# Editing a minibinder against a bacterial cupin domain protein

The target is a bacterial cupin domain protein: MSKHKTMTDRQQIAADWAARGFSCELWTDPPGQRWEGFTHATDEVVIVLEGEMEFEVEGQVHHPQPGEELFIPAGASHSARNIGGQTARWLYGYGAGHEE

The starting binder is: SLSQREFEAFLAFMREVRALARAQRDDSQHRDMFERMVEQLEEAGPEGISRNTVRVWLEFAGLYLRELARRGVPGAERLLREADRLDRELFQ

Here is the predicted structure of the unmutated complex.
Amino acid sequence: MSKHKTMTDRQQIAADWAARGFSCELWTDPPGQRWEGFTHATDEVVIVLEGEMEFEVEGQVHHPQPGEELFIPAGASHSARNIGGQTARWLYGYGAGHEE
Amino acid sequence: SLSQREFEAFLAFMREVRALARAQRDDSQHRDMFERMVEQLEEAGPEGISRNTVRVWLEFAGLYLRELARRGVPGAERLLREADRLDRELFQ
Repeated sequence: MSKHKTMTDRQQIAADWAARGFSCELWTDPPGQRWEGFTHATDEVVIVLEGEMEFEVEGQVHHPQPGEELFIPAGASHSARNIGGQTARWLYGYGAGHEE
Repeated sequence: SLSQREFEAFLAFMREVRALARAQRDDSQHRDMFERMVEQLEEAGPEGISRNTVRVWLEFAGLYLRELARRGVPGAERLLREADRLDRELFQ
């Protein structure tokens, strides 16, 4: 029985992230899509579900395998690039930014 | 989670940011970003979006609007003030 990056996988990741204080949203990028030079005040976690993504965080280049979590610290400059030839699907979650 | 009123206010604001981004020929990245954010909000509704996500997206919009205001883009300063008001209302 093959393992799929399905709604079940997304639901398990969302539950894990929620327990750690992170949101969980799906982002879908066509081939060649790039998101360059973003920053925000909260921590972020990312997991690729399908496709081949490159993430650059403070100048360090990462190629996480599907299912492998990448952590992006609050304030870190980062980019996300679909470097595969197909649609990429990936999850991102933002942590709570304040003590309020 | 956002109340219906909070969600509608945020969505209306983000639709205005999208309209401004559509007019900027030299920044396809921000045009694409706000198109997708508005689409996602419209599909998700108030229960389908986390306050954490709304905070970050409001931060993105504020940064973008500040740059547009610096460039003298009409409407950017007003929307930036709306962003500050929303931040206080939602996250004070």

All structures and binding changes here come from a model's predictions of each interface, not from experiments.

## 1. Trp57His

Trp57, in the binder's third helix, only grazes target Trp27, Tyr92 and Tyr94. Histidine here is predicted to improve binding, and this mutant becomes the parent. His57 still brushes both tyrosines, while binder Gln40 gains a hydrogen bond to target Tyr92. The smaller ring probably leaves room for that bond.

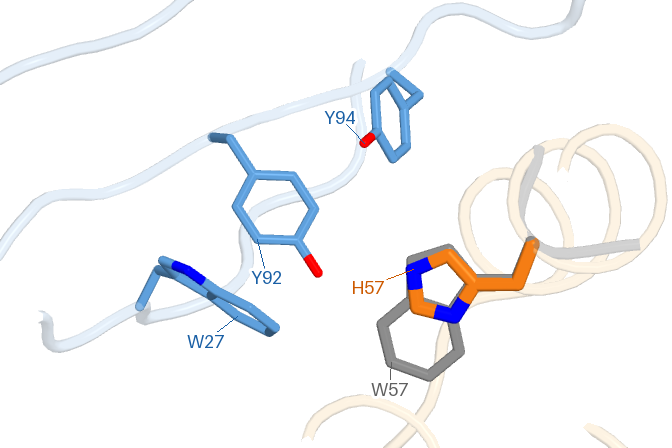
Trp57His near target Trp27, Tyr92 and Tyr94, with the old side chain gray, the new one orange and target residues blue. Here and below, any dashes link polar atoms that lie close in one sampled model; the text follows the consensus of the predictions, so the two can differ.

## 2. Met33Val + Asn52Ser

Met33, in the binder's second helix, rests against target Phe38; Asn52, in the third, hydrogen-bonds to the backbone of target Gly21 and Tyr94. The mutant ranks far lower and is dropped. Val33 touches target Trp35 and Phe38, but Ser52 loses both bonds, and binder Thr53 loses its bond to target Ser23. Serine may be too short, though the edits cannot be separated.

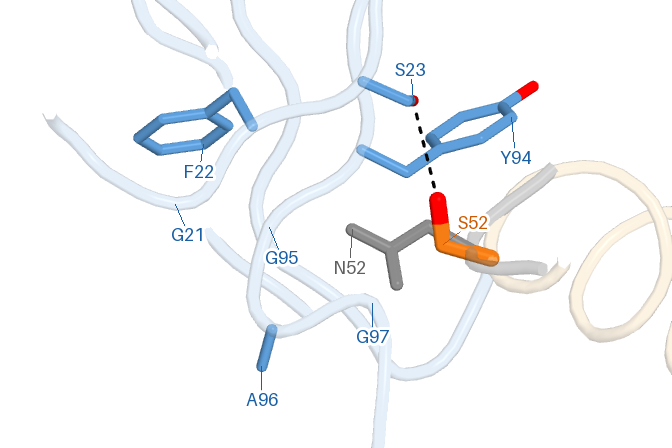
Asn52Ser near target Gly21, Ser23 and Tyr94.

## 3. Arg36Tyr

From the binder's second helix, Arg36 lies against target Trp27 and Trp35, hydrogen-bonds to the Thr28 backbone and forms a salt bridge with Asp29. Tyrosine is predicted to weaken binding, so the parent stays. It keeps the tryptophan contacts but neither polar interaction, suggesting that packing alone is insufficient here.

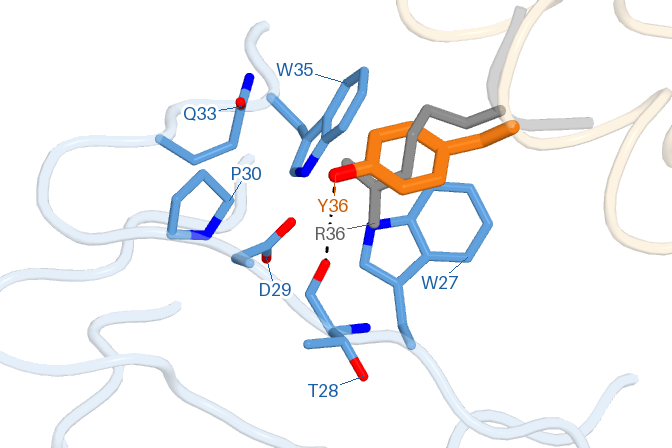
Arg36Tyr near target Trp27, Thr28, Asp29 and Trp35.

## 4. Arg55Asn

Arg55, in the binder's third helix, forms a salt bridge with target Glu99. The mutant ranks about level with the parent, which is kept. Asn55 merely skims target Thr42 and Gly97, so the bridge to this near-terminal loop seems to contribute little.

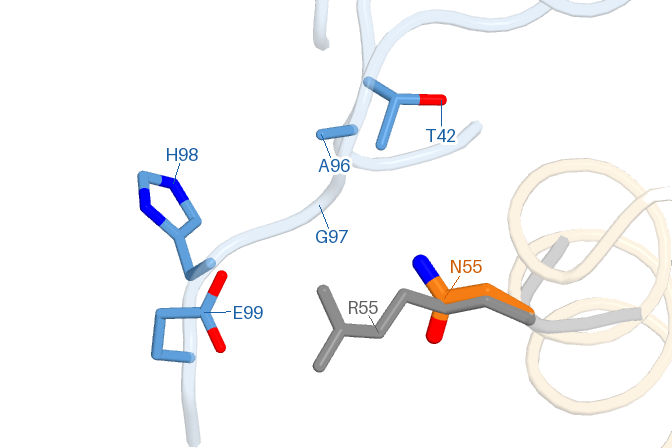
Arg55Asn near target Thr42, Gly97 and Glu99.

## 5. Arg36Gln + Ile49Ala

Binder Arg36 contacts target Trp27, Thr28, Asp29 and Trp35, while Ile49, in a binder loop, grazes target Glu25. The pair outperforms the parent in silico, and both edits carry forward.

Gln36 gives up the salt bridge but keeps the Trp27 contact and Thr28 backbone bond; Ala49 makes no lasting contact. Binder Met37 now meets target Trp27, Gln40 bonds to the target's Leu26 backbone, and binder His57 bonds to target Tyr92. Despite some losses at binder Gln29 and Glu59, the helices may sit more snugly against this strand. Neither edit can be credited alone.

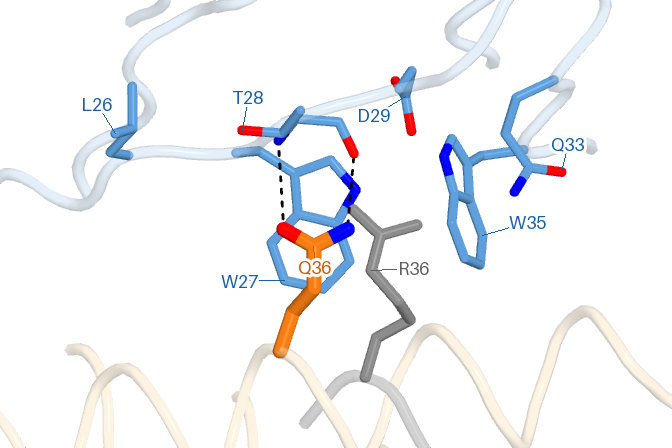
Arg36Gln near target Trp27, Thr28, Asp29 and Trp35.

## 6. Gln40Phe + Glu59Gln

Gln40, in the binder's second helix, touches target Trp27 and hydrogen-bonds to Tyr92 and the Leu26 backbone. Binder Glu59, in the third, brushes target Thr39, His40 and Ala41. By the model, this mutant is far less likely to bind, and it is discarded. It has no reliable placement, so new contacts cannot be read. Phenylalanine's inability to make Gln40's bonds is a plausible cause.

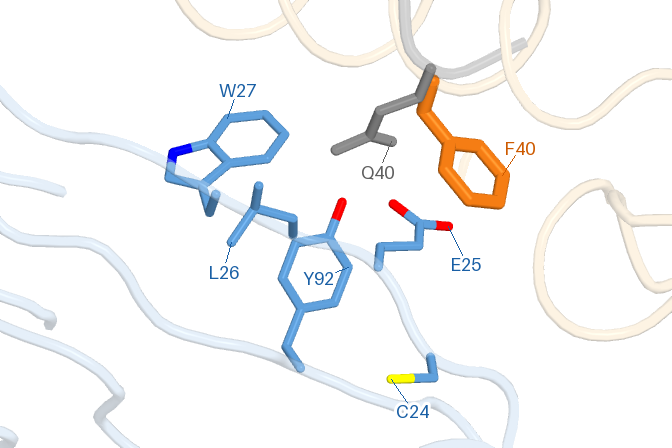
Gln40Phe near target Leu26, Trp27 and Tyr92.

## 7. Gln36Leu + Asn52Thr

Binder Gln36 bonds to the target's Thr28 backbone, and binder Asn52 to the backbone of target Gly21 and Tyr94. These edits are predicted to impair binding severely and are not kept. Leu36 lies against target Trp27 and Trp35, and Thr52 against Tyr94, but the backbone bonds vanish. Losing either amide could explain the drop.

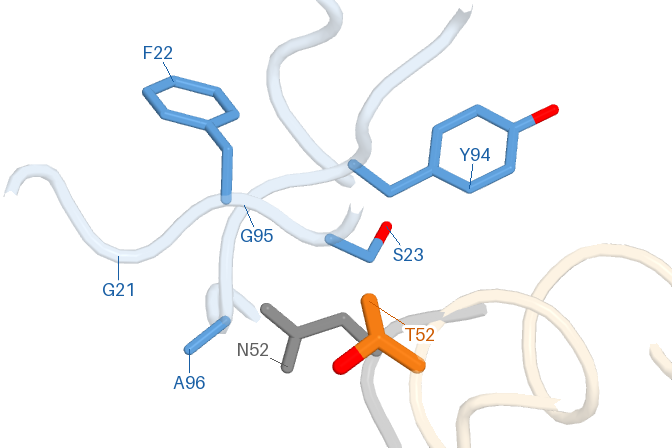
Asn52Thr near target Gly21, Tyr94 and Gly95.

## 8. Gln29Asp + Val56Phe

Gln29, in the binder's second helix, touches target Trp35 and bonds to the Arg34 backbone. Binder Val56, in the third, nestles against target His40 and Tyr94. The mutant ranks far below the parent and is set aside. The model cannot place it with confidence. Phenylalanine may overfill valine's space, or aspartate, shorter and unable to donate a hydrogen bond, may fail to replace glutamine.

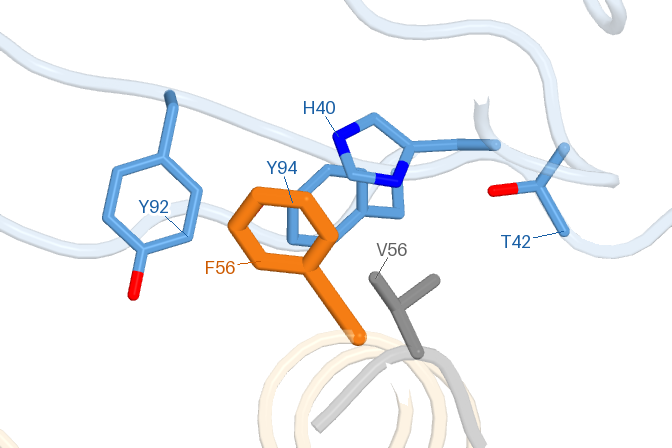
Val56Phe near target His40 and Tyr94.

## 9. Gln36Val + Arg55Asn

Binder Gln36 contacts target Trp27 and Thr28, and binder Arg55 pairs with target Glu99. The mutant underperforms badly in silico, leaving the parent in place. Val36 keeps only the Trp27 contact, Asn55 loses the bridge, and binder Met37 and His57 lose their links to target Trp27 and Tyr92. Since Arg55Asn alone was neutral in an earlier parent, valine is the likelier culprit.

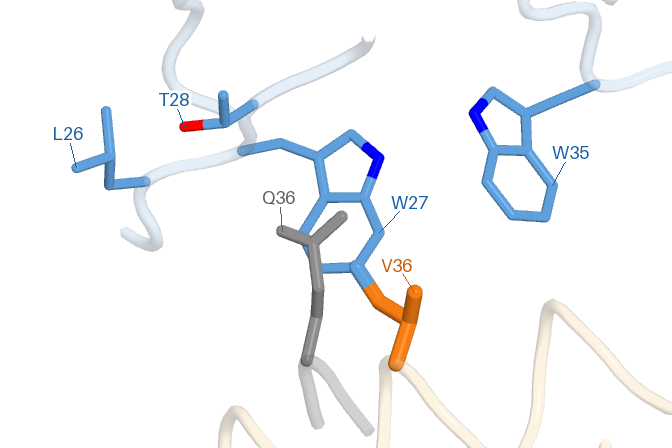
Gln36Val near target Trp27 and Thr28.

## 10. Gln40Tyr

Binder Gln40 links target Leu26, Trp27 and Tyr92. Tyrosine is predicted to weaken binding sharply and is not adopted. It bonds to target Glu25 instead, while binder Gln36, Met37 and His57 lose contacts with target Thr28, Trp27 and Tyr92, respectively. The bulky ring apparently disrupts the surrounding network.

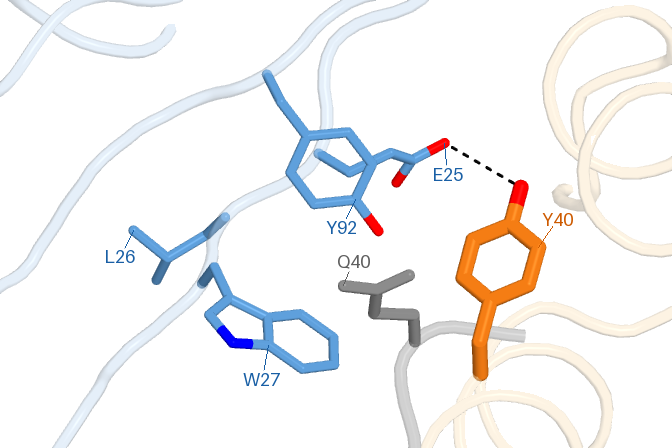
Gln40Tyr near target Glu25, Leu26, Trp27 and Tyr92.

## 11. His57Trp

Binder His57 hydrogen-bonds to target Tyr92. Restoring tryptophan ranks much lower, so histidine stays. Trp57 also bonds to that tyrosine, but binder Gln40 no longer does, and binder Arg55 loses its salt bridge. As in the first mutant, the larger ring seems to keep Gln40 from its partner.

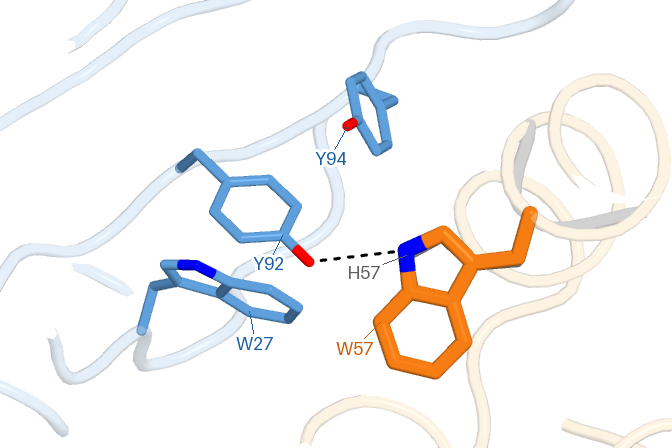
His57Trp near target Trp27, Tyr92 and Tyr94.

## 12. Arg55Lys + Glu59Arg

Binder Arg55 pairs with target Glu99, and binder Glu59 skims target Thr39, His40 and Ala41. Predicted binding is essentially unchanged, and the parent remains. Lys55 finds no stable partner, while Arg59 hydrogen-bonds to target Thr39 and rests against His40. The changes may offset each other, or both positions may matter little.

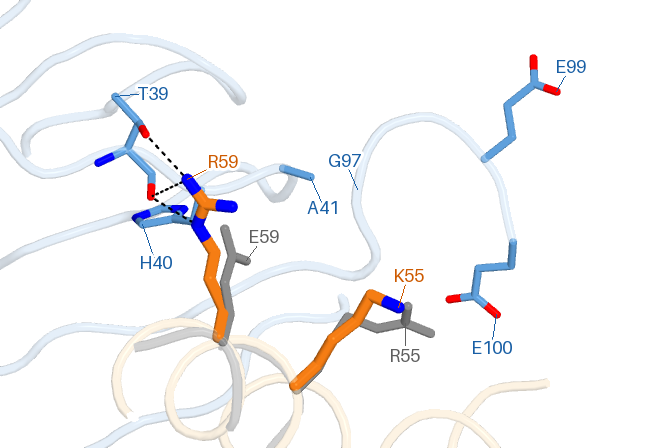
Arg55Lys + Glu59Arg near target Thr39, His40 and Glu99.

## 13. Gln36Phe + Arg55Leu

Binder Gln36 touches target Trp27 and bonds to Thr28; binder Arg55 reaches target Glu99. The model finds this mutant much less likely to bind, and it is abandoned. No dependable arrangement emerges. Position 55 has tolerated other edits, so suspicion falls on phenylalanine, which cannot make the backbone bond.

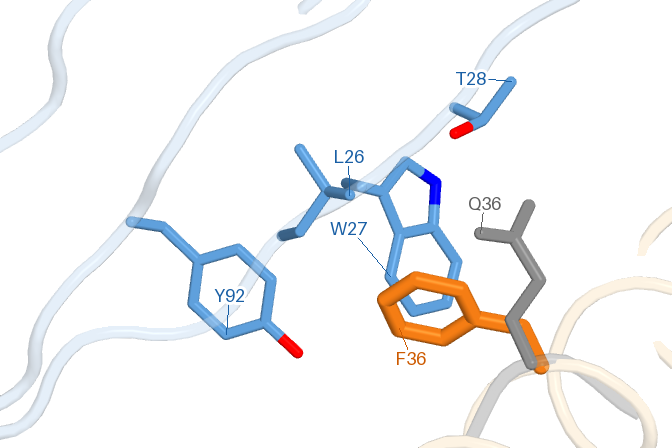
Gln36Phe, laid onto the parent's pose, near target Trp27 and Thr28.

## 14. Val56Ile

Binder Val56 sits against target His40 and Tyr94. Isoleucine ranks about the same, and valine is retained. Ile56 keeps both contacts, although binder Phe60 loses target His40 and binder Arg55 loses its bridge. The site appears to accommodate an extra carbon without benefit.

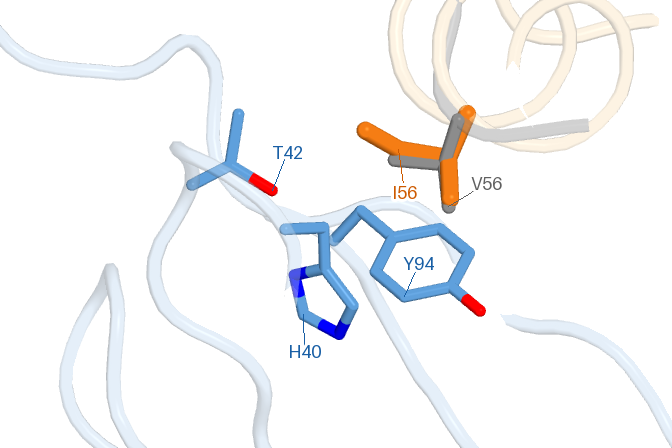
Val56Ile near target His40 and Tyr94.

## 15. Glu59Phe + Phe60His

Binder Glu59 lightly touches target Thr39, His40 and Ala41, while neighboring Phe60 lies against target Phe38 and His40. A large loss of binding is predicted, so neither edit is kept. Phe59 only brushes target Thr39, and His60 retains Phe38 but loses His40. A polar ring may suit position 60 poorly, though Phe59 could also be responsible.

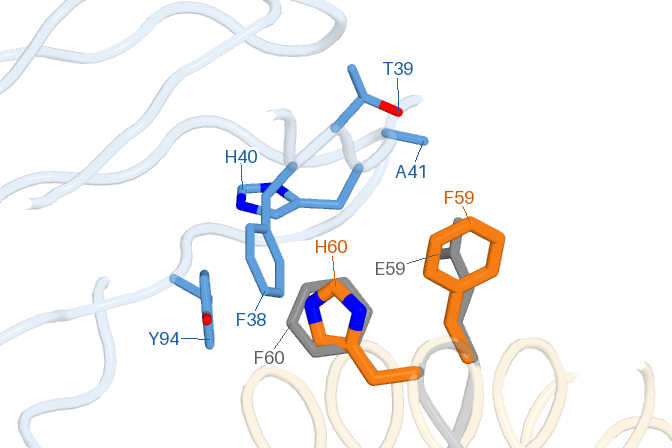
Glu59Phe + Phe60His near target Phe38, Thr39 and His40.

## 16. Phe60Leu

Binder Phe60 contacts target Phe38 and His40. Leucine performs about equally in silico, and the parent stands. Leu60 keeps only the His40 contact. Elsewhere, binder Met33 gains target Trp27, and binder Gln40 trades target Leu26 and Trp27 for Glu25. A hydrophobic side chain seems sufficient here, even without a ring.

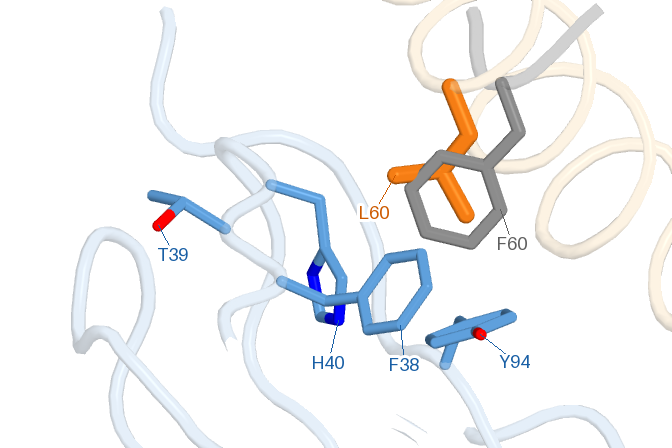
Phe60Leu near target Phe38 and His40.

## What this target wants

The best design carries Arg36Gln + Ile49Ala + Trp57His and ranks above the start, with a confidently predicted interface: SLSQREFEAFLAFMREVRALARAQRDDSQHRDMFEQMVEQLEEAGPEGASRNTVRVHLEFAGLYLRELARRGVPGAERLLREADRLDRELFQ

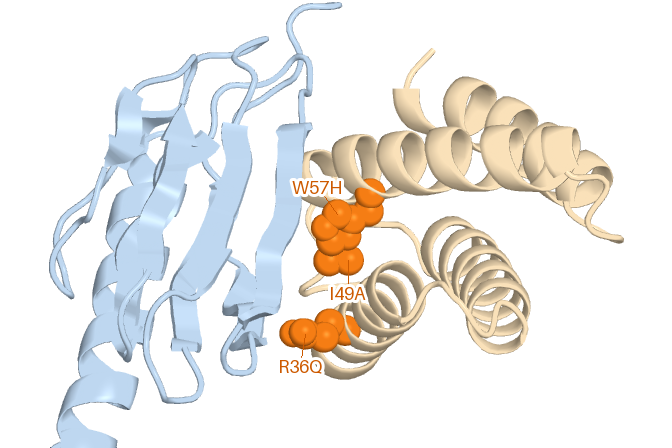
The final complex, with the target pale blue, the binder pale orange and side chains that differ from the start as orange spheres.

The predictions favor polar side chains that reach the target's backbone while lying against its aromatic rings. On the binder's second helix, these are Gln36, bonding to target Thr28, and Gln40, bonding to target Leu26 and Tyr92. On the third, they favor Asn52, bonding to target Gly21 and Tyr94, although it was changed only alongside other edits. At binder position 57, histidine is preferred to tryptophan, probably because it lets Gln40 share target Tyr92.

Hydrophobic contacts complete the modelled interface: binder Met33 and Met37 cover target Trp35, Phe38 and Trp27, valine or isoleucine suits position 56, and phenylalanine or leucine suits 60. Binder Gln29 and Thr53 add hydrogen bonds, though their individual worth is untested. The salt bridges from binder positions 36 and 55 appear dispensable.

Above all, the predictions favor avoiding aromatic or purely hydrophobic residues at binder positions 36 and 40, and bulk at 57. Shorter side chains at 52, phenylalanine at 56 and histidine at 60 also look risky, on the weaker evidence of paired edits.